# Varying a nanobody against a putative pre-16S rRNA nuclease

A lone proline sat on a strand in the binding site of this bacterial target, a putative pre-16S rRNA nuclease. Most of the site was helical, mixing leucines with charged and polar side chains. None of the binders was made or assayed; structures and outcomes alike were computed.

Target sequence: MGRIAAIDYGLKRIGLAVSDASRRLALPVGMVPGGKKAIQNIQSALPLKEIGLIVIGLPLEMSGKKGAMASMVEEFAHLLEEALHIPVQLLDERLSTKLAHVKLKELHLNRKAREKKLDMIAATLLLQTYLDQRSSQST

Starting nanobody (VHH, 116 residues): QLQLVESGGGLVQAGGSLRLSCTASGSASLMGWFRQGPGKEREFVAIIIVFAGYTWYVDSVKGRFTISRDNAKNTLYLQMNSLKSEDTAVYYCAAIRFEGGWKTYWGKGTRVTVSS

This is the structural model for those sequences.
Amino acid sequence: MGRIAAIDYGLKRIGLAVSDASRRLALPVGMVPGGKKAIQNIQSALPLKEIGLIVIGLPLEMSGKKGAMASMVEEFAHLLEEALHIPVQLLDERLSTKLAHVKLKELHLNRKAREKKLDMIAATLLLQTYLDQRSSQST
Amino acid sequence: QLQLVESGGGLVQAGGSLRLSCTASGSASLMGWFRQGPGKEREFVAIIIVFAGYTWYVDSVKGRFTISRDNAKNTLYLQMNSLKSEDTAVYYCAAIRFEGGWKTYWGKGTRVTVSS
Repeated sequence: MGRIAAIDYGLKRIGLAVSDASRRLALPVGMVPGGKKAIQNIQSALPLKEIGLIVIGLPLEMSGKKGAMASMVEEFAHLLEEALHIPVQLLDERLSTKLAHVKLKELHLNRKAREKKLDMIAATLLLQTYLDQRSSQST
Repeated sequence: QLQLVESGGGLVQAGGSLRLSCTASGSASLMGWFRQGPGKEREFVAIIIVFAGYTWYVDSVKGRFTISRDNAKNTLYLQMNSLKSEDTAVYYCAAIRFEGGWKTYWGKGTRVTVSS
């Protein structure tokens, strides 16, 4: 079965979290640079041999239509699945890390915290929400 | 809606200690302490990712302040030691909760005055 990893995809920075082995608790991992080497950076940061599923939030526009960022996330998810041979599941926008980022910015975190922690925190929150919903449905 | 109620503020001499409490009416995924000093913008002090126990502090309070939670009571704490005059502020509890979408909640604040 394996652990579940969550990725907060961004062009500059990528936030990472993984579940425990029982898939009940989300744990922060860190952040890696985005861009050309994003997949390589993820490979170096995640315990891939222990991961059986990767989740990424799919940001939709208010209309429900896919914008440019959603298309980028879909392309990234496809490339990631091809490179890692781990299933990648896209999650609806209510679990999107973009919306978590908006709410985290309301906390007035300083610039250092935003640059070092925000994407990791967002990925961790996304993953825990997913795990909680998954657990309540399996009863 | 999530309700946040801070307590424990007061007047304290420099070098002293205070413990702030924030009682929440329900669970939250992330909680934290923020402060606003006289004539200043609100600033981050400490956060905790509740379910993971992960904590993070602004550099100016590291080693002096400790954030913690009592999960059974839905209560967040800030233990403030070795207080300095620059710690004088209104301290706010904040929370982020997922309720079909992410929502942010703020308390009313509790005043801490550190006299030199």

Positions were numbered sequentially along each chain, not by an antibody scheme. Every mutation was in the binder, and each variant was built on and compared with the best design so far, the incumbent.

## 1. S29->F and L30->I

Binder S29 grazed target L125, while binder L30 brushed target L104, L107, I121 and L125. Together, the mutations were expected to weaken the complex greatly. No reliable pose emerged. Crowding was a possible cause, but neither mutation could be blamed alone.

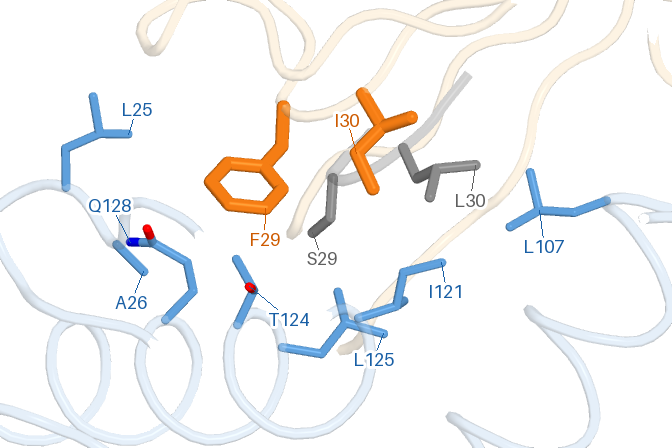
S29->F and L30->I, with old side chains gray, new ones orange and target residues, including L107, I121 and L125, blue. Each close-up shows one of several predicted models, with close polar atoms joined by dashes; the text goes by what most predictions agree on, which may be fewer bonds.

## 2. F98->E

Binder F98 rested against target L95 and T129. With glutamate there, predicted binding went sharply downward. The binder could not be placed with confidence, perhaps because a charged group made a poor substitute for a ring against leucine.

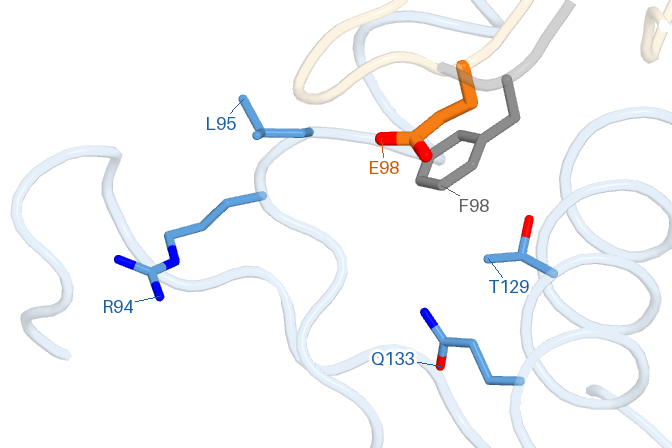
F98->E beside target R94, L95 and T129.

## 3. F98->W

The same binder ring, lying on target L95 and T129, became tryptophan. In this event, affinity was predicted to increase, and the variant became the incumbent. W98 kept both contacts and added target R94, while binder F44 gained target A113. The broader indole probably covered this patch more fully.

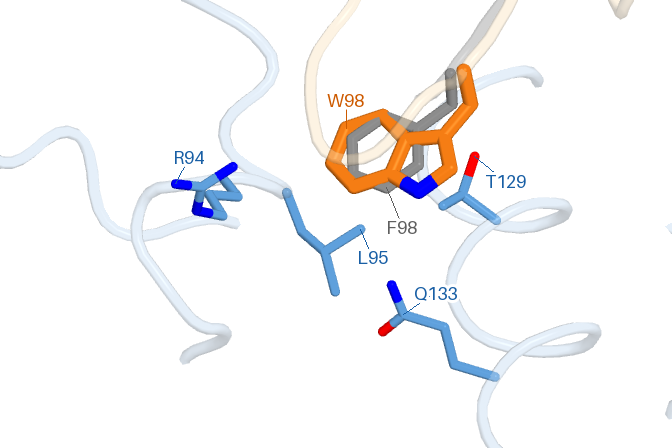
F98->W beside target R94, L95 and T129.

## 4. I96->V

Binder I96 nestled against target K103, L104 and L107. Once it became valine, the modelled grip was far looser than the incumbent's. No dependable pose was found. Valine is only one carbon smaller, which suggested that this helical patch needed isoleucine's full reach.

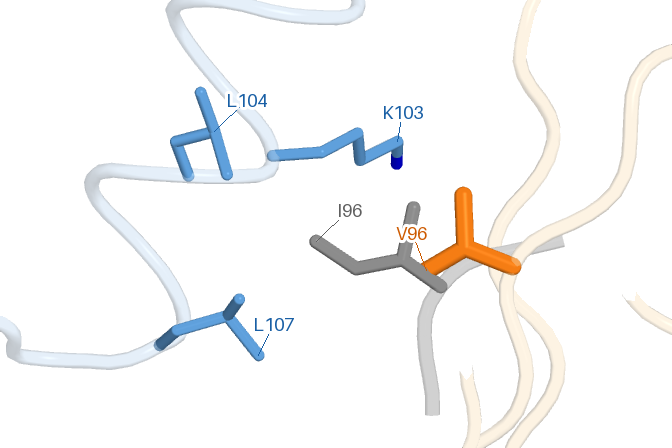
I96->V with target K103, L104 and L107.

## 5. Y54->G

Binder Y54 lay against the target's proline, P28, and its M120, and hydrogen-bonded to target K117. Glycine was expected to weaken the complex severely. Placement became uncertain, plausibly because removing the side chain sacrificed those interactions and loosened the backbone.

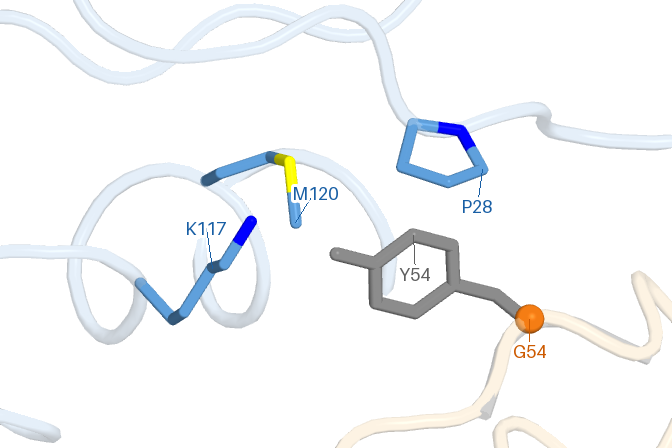
Y54->G, laid onto the earlier design's pose, with target P28, K117 and M120.

## 6. Y54->P

Proline next replaced the binder tyrosine that met target P28, M120 and K117. The direction of predicted binding was steeply downward, and no convincing pose resulted. Proline probably could not match the aromatic ring's reach, and it offered no hydroxyl.

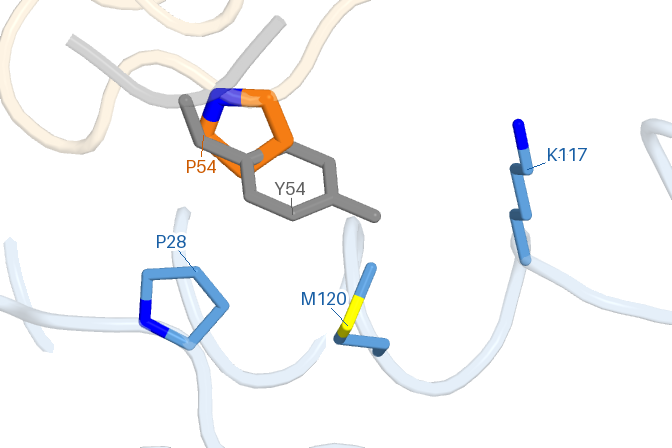
Y54->P with target P28, K117 and M120.

## 7. F51->Y

Binder F51 sat among target L25, A26, T124, L125 and Q128. With tyrosine in its place, affinity was predicted to decrease greatly. The binding geometry was unresolved. An added hydroxyl at the tip of a rigid ring may have lacked room or a hydrogen-bond partner.

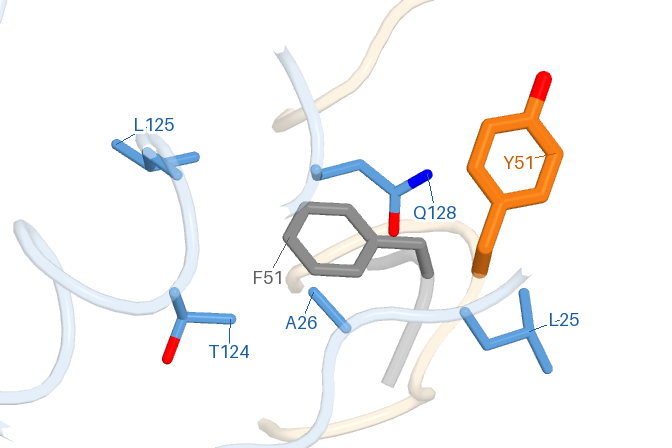
F51->Y among target L25, A26, T124, L125 and Q128.

## 8. I47->L

Binder I47 made only glancing contact with target I121. Once leucine replaced it, the binder was expected to hold far more loosely, and it had no trustworthy pose. So light a contact did not explain the loss; the shifted branch may have disturbed the binder's own packing.

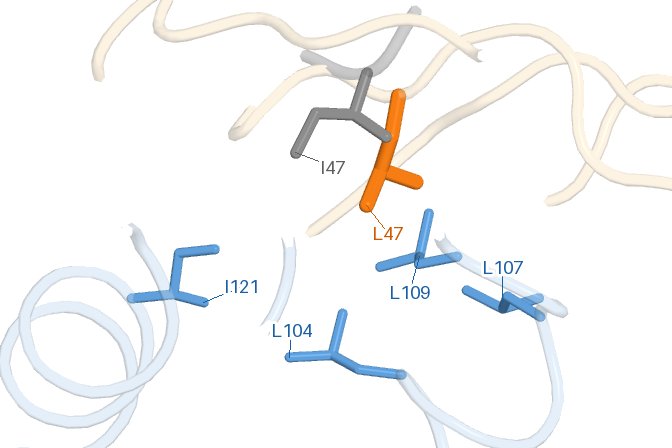
I47->L near target L104, L107, L109 and I121.

## 9. W56->F and W98->S

Binder W56 leaned on target A113 and K117, and binder W98 covered target R94, L95 and T129. The pair of mutations was expected to weaken the complex greatly. New contacts could not be assigned. Losing the ring at 98 was a plausible cause, although the two effects were not separated.

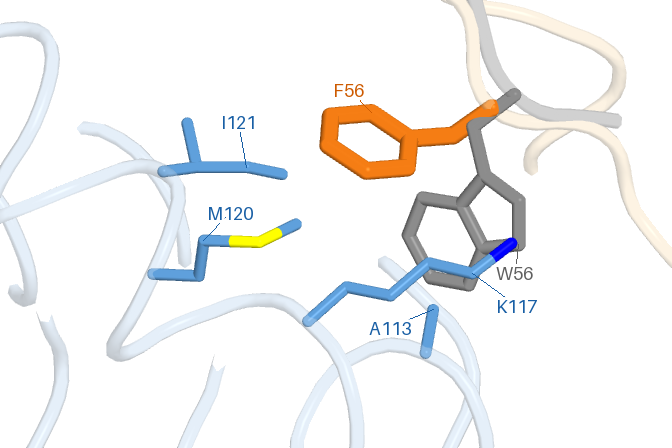
W56->F near target A113, K117, M120 and I121.

## 10. A94->I

Binder A94 just reached target L107. Isoleucine sent predicted binding a long way down, leaving no credible pose. The bulkier, branched side chain may not have fitted: a light contact need not mean that there is space to fill.

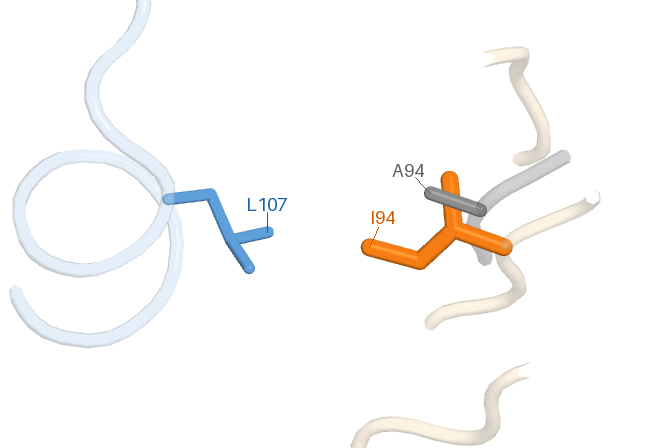
A94->I beside target L107.

## 11. W98->R

Binder W98 lay across target R94, L95 and T129. In the event of a change to arginine, affinity was predicted to fall heavily. The binder's position was left in doubt. Arginine probably gave up aromatic packing while bringing a positive charge near target R94.

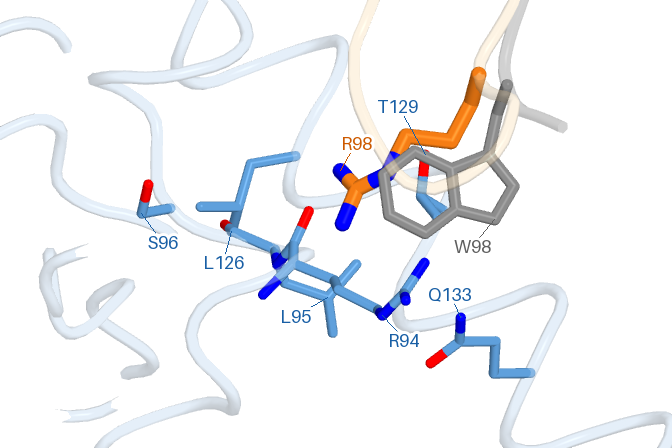
W98->R, laid onto the earlier design's pose, with target R94, L95 and T129.

## 12. W56->D

Binder W56 rested on target A113 and K117. Once it became aspartate, the modelled grip was tighter, and this variant, still carrying W98, became the incumbent.

D56 stayed against target K117 and formed salt bridges with it and target R114. Binder F44 traded target A113 for R114, and binder I47 gained target L109. Charge pairing apparently outweighed several costs. Binder D59 lost its salt bridge to target K112, binder T104 lost its hydrogen bond to the backbone of target K103, and binder K62 came near the like-charged target K117.

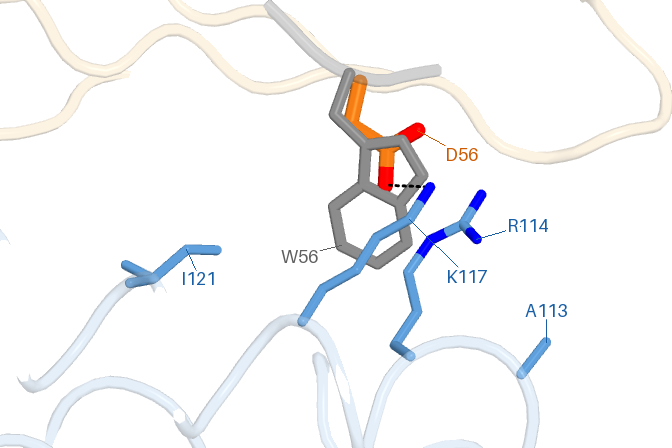
W56->D with target A113, R114 and K117.

## 13. S29->E

Binder S29, which skimmed target L125, now changed alone. Glutamate was expected to weaken the complex greatly, and no reliable pose emerged. The faint original contact explained little, though limited room would fit both this result and the earlier variant containing F29.

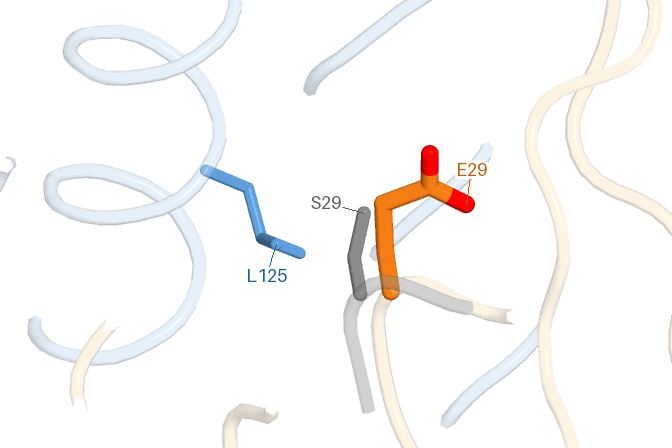
S29->E beside target L125.

## 14. F51->Q and T104->V

Binder F51 contacted target L25, A26, T124, L125 and Q128, while binder T104 hydrogen-bonded to target E106 and touched target L107. With both mutations, predicted binding moved upward, and the pair was carried forward in a new incumbent.

Q51 kept only target Q128, now with a hydrogen bond. V104 lost threonine's hydrogen bond but lay against target K103, E106 and L107. Flexible glutamine may have placed a polar group where tyrosine could not, and valine may have suited the helix's nonpolar surface. Neither could be credited alone.

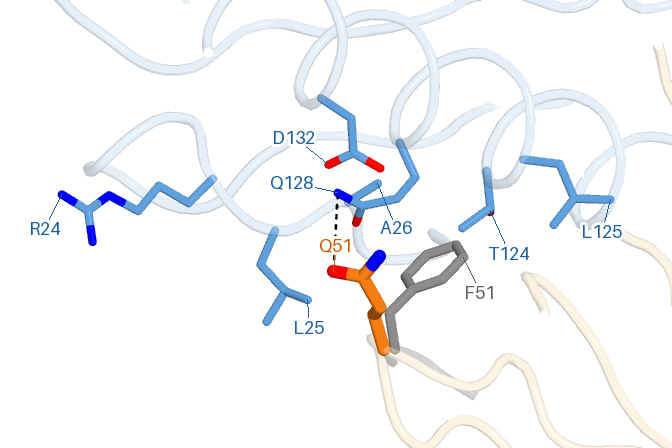
F51->Q among target L25, A26, T124, L125 and Q128.

## 15. I47->V

In the incumbent, binder I47 only brushed target I121. With valine there, affinity was predicted to decrease greatly. V47 grazed target L109 instead, and binder W102 gained target L95 and L126. These contacts did not account for the loss, but the leucine and valine results together suggested that isoleucine's exact shape mattered.

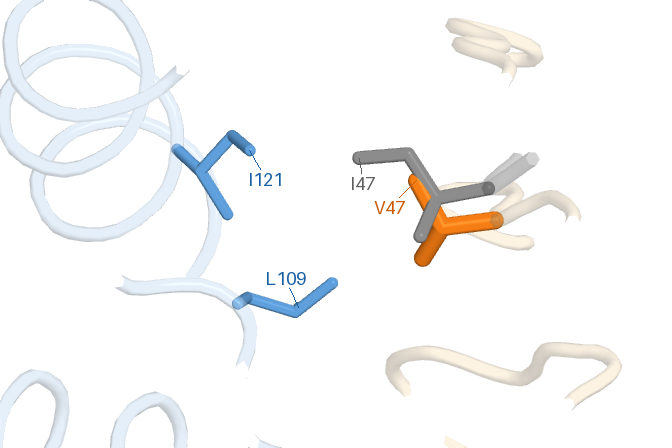
I47->V with target L109 and I121.

## 16. V104->E

Binder V104 sat against target K103, E106 and L107. Once glutamate took its place, the computed grip was far looser than the incumbent's. No pose could be trusted. Repulsion from target E106, or a charge pressed against target L107, may have been responsible.

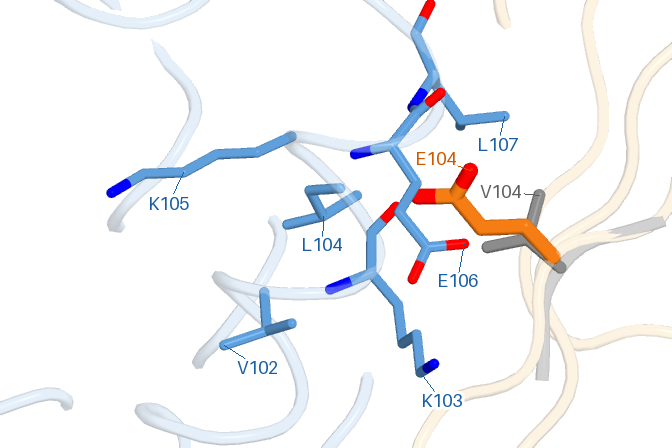
V104->E, laid onto the earlier design's pose, with target K103, E106 and L107.

## 17. L30->F and W102->I

Binder L30 lightly met target L104, L107, I121 and L125, while binder W102 spanned target L99, A100, K103, L125 and T129. The two mutations were expected to weaken the complex severely. Its arrangement was unresolved. Crowding at 30, lost coverage at 102, or both could have contributed.

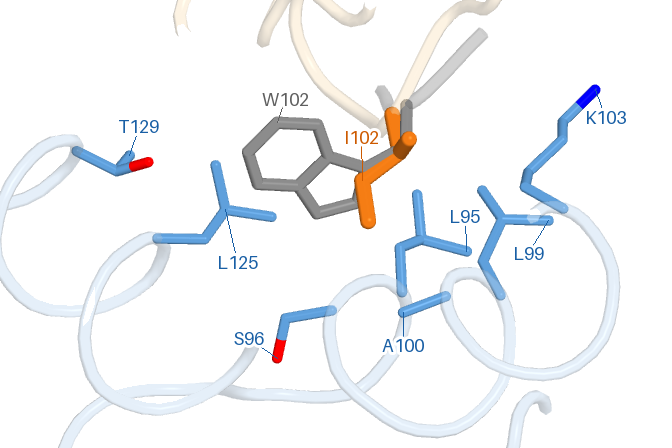
W102->I among target L99, A100, K103, L125 and T129.

## The final design and what the target favored

Variant 14 was the best overall, with far better predicted binding than the start. It carried F98->W, W56->D, F51->Q and T104->V, and its interface was modelled with confidence.

Final sequence: QLQLVESGGGLVQAGGSLRLSCTASGSASLMGWFRQGPGKEREFVAIIIVQAGYTDYVDSVKGRFTISRDNAKNTLYLQMNSLKSEDTAVYYCAAIRWEGGWKVYWGKGTRVTVSS

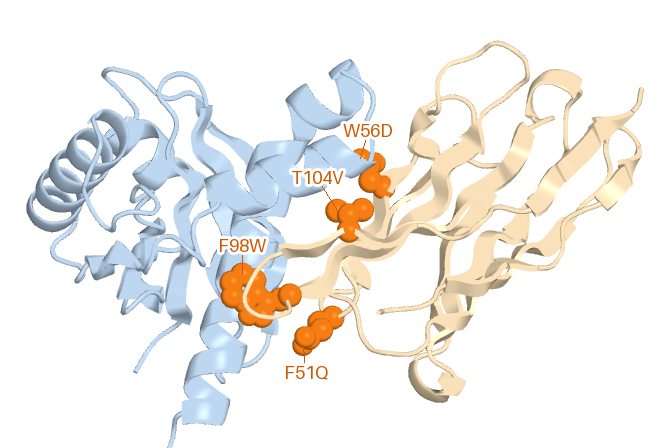
The final complex, with the target pale blue, the binder pale orange and side chains that differ from the start as orange spheres.

The predictions favored a broad nonpolar interface. Binder F34, F44, I96, V104 and W106 covered the target stretch from K103 to L109, and binder I49 met target I121 and T124. Large aromatics suited three binder positions: Y54 against target P28 and M120, W98 against target R94, L95 and T129, and W102 across the helical surface around target A100 and L125.

Polar side chains were favored where they had partners. Binder D56 kept its salt bridge to target K117 in the final model, and binder Q51 hydrogen-bonded to target Q128, although Q51 was only introduced together with V104.

The predictions argued against charge at binder position 98, glutamate at 104, removing the aromatic ring at 54 and enlarging 29 or 94. They also disfavored the seemingly mild I96->V, F51->Y, I47->L and I47->V, so chemical resemblance alone was a poor guide to what this surface would accept.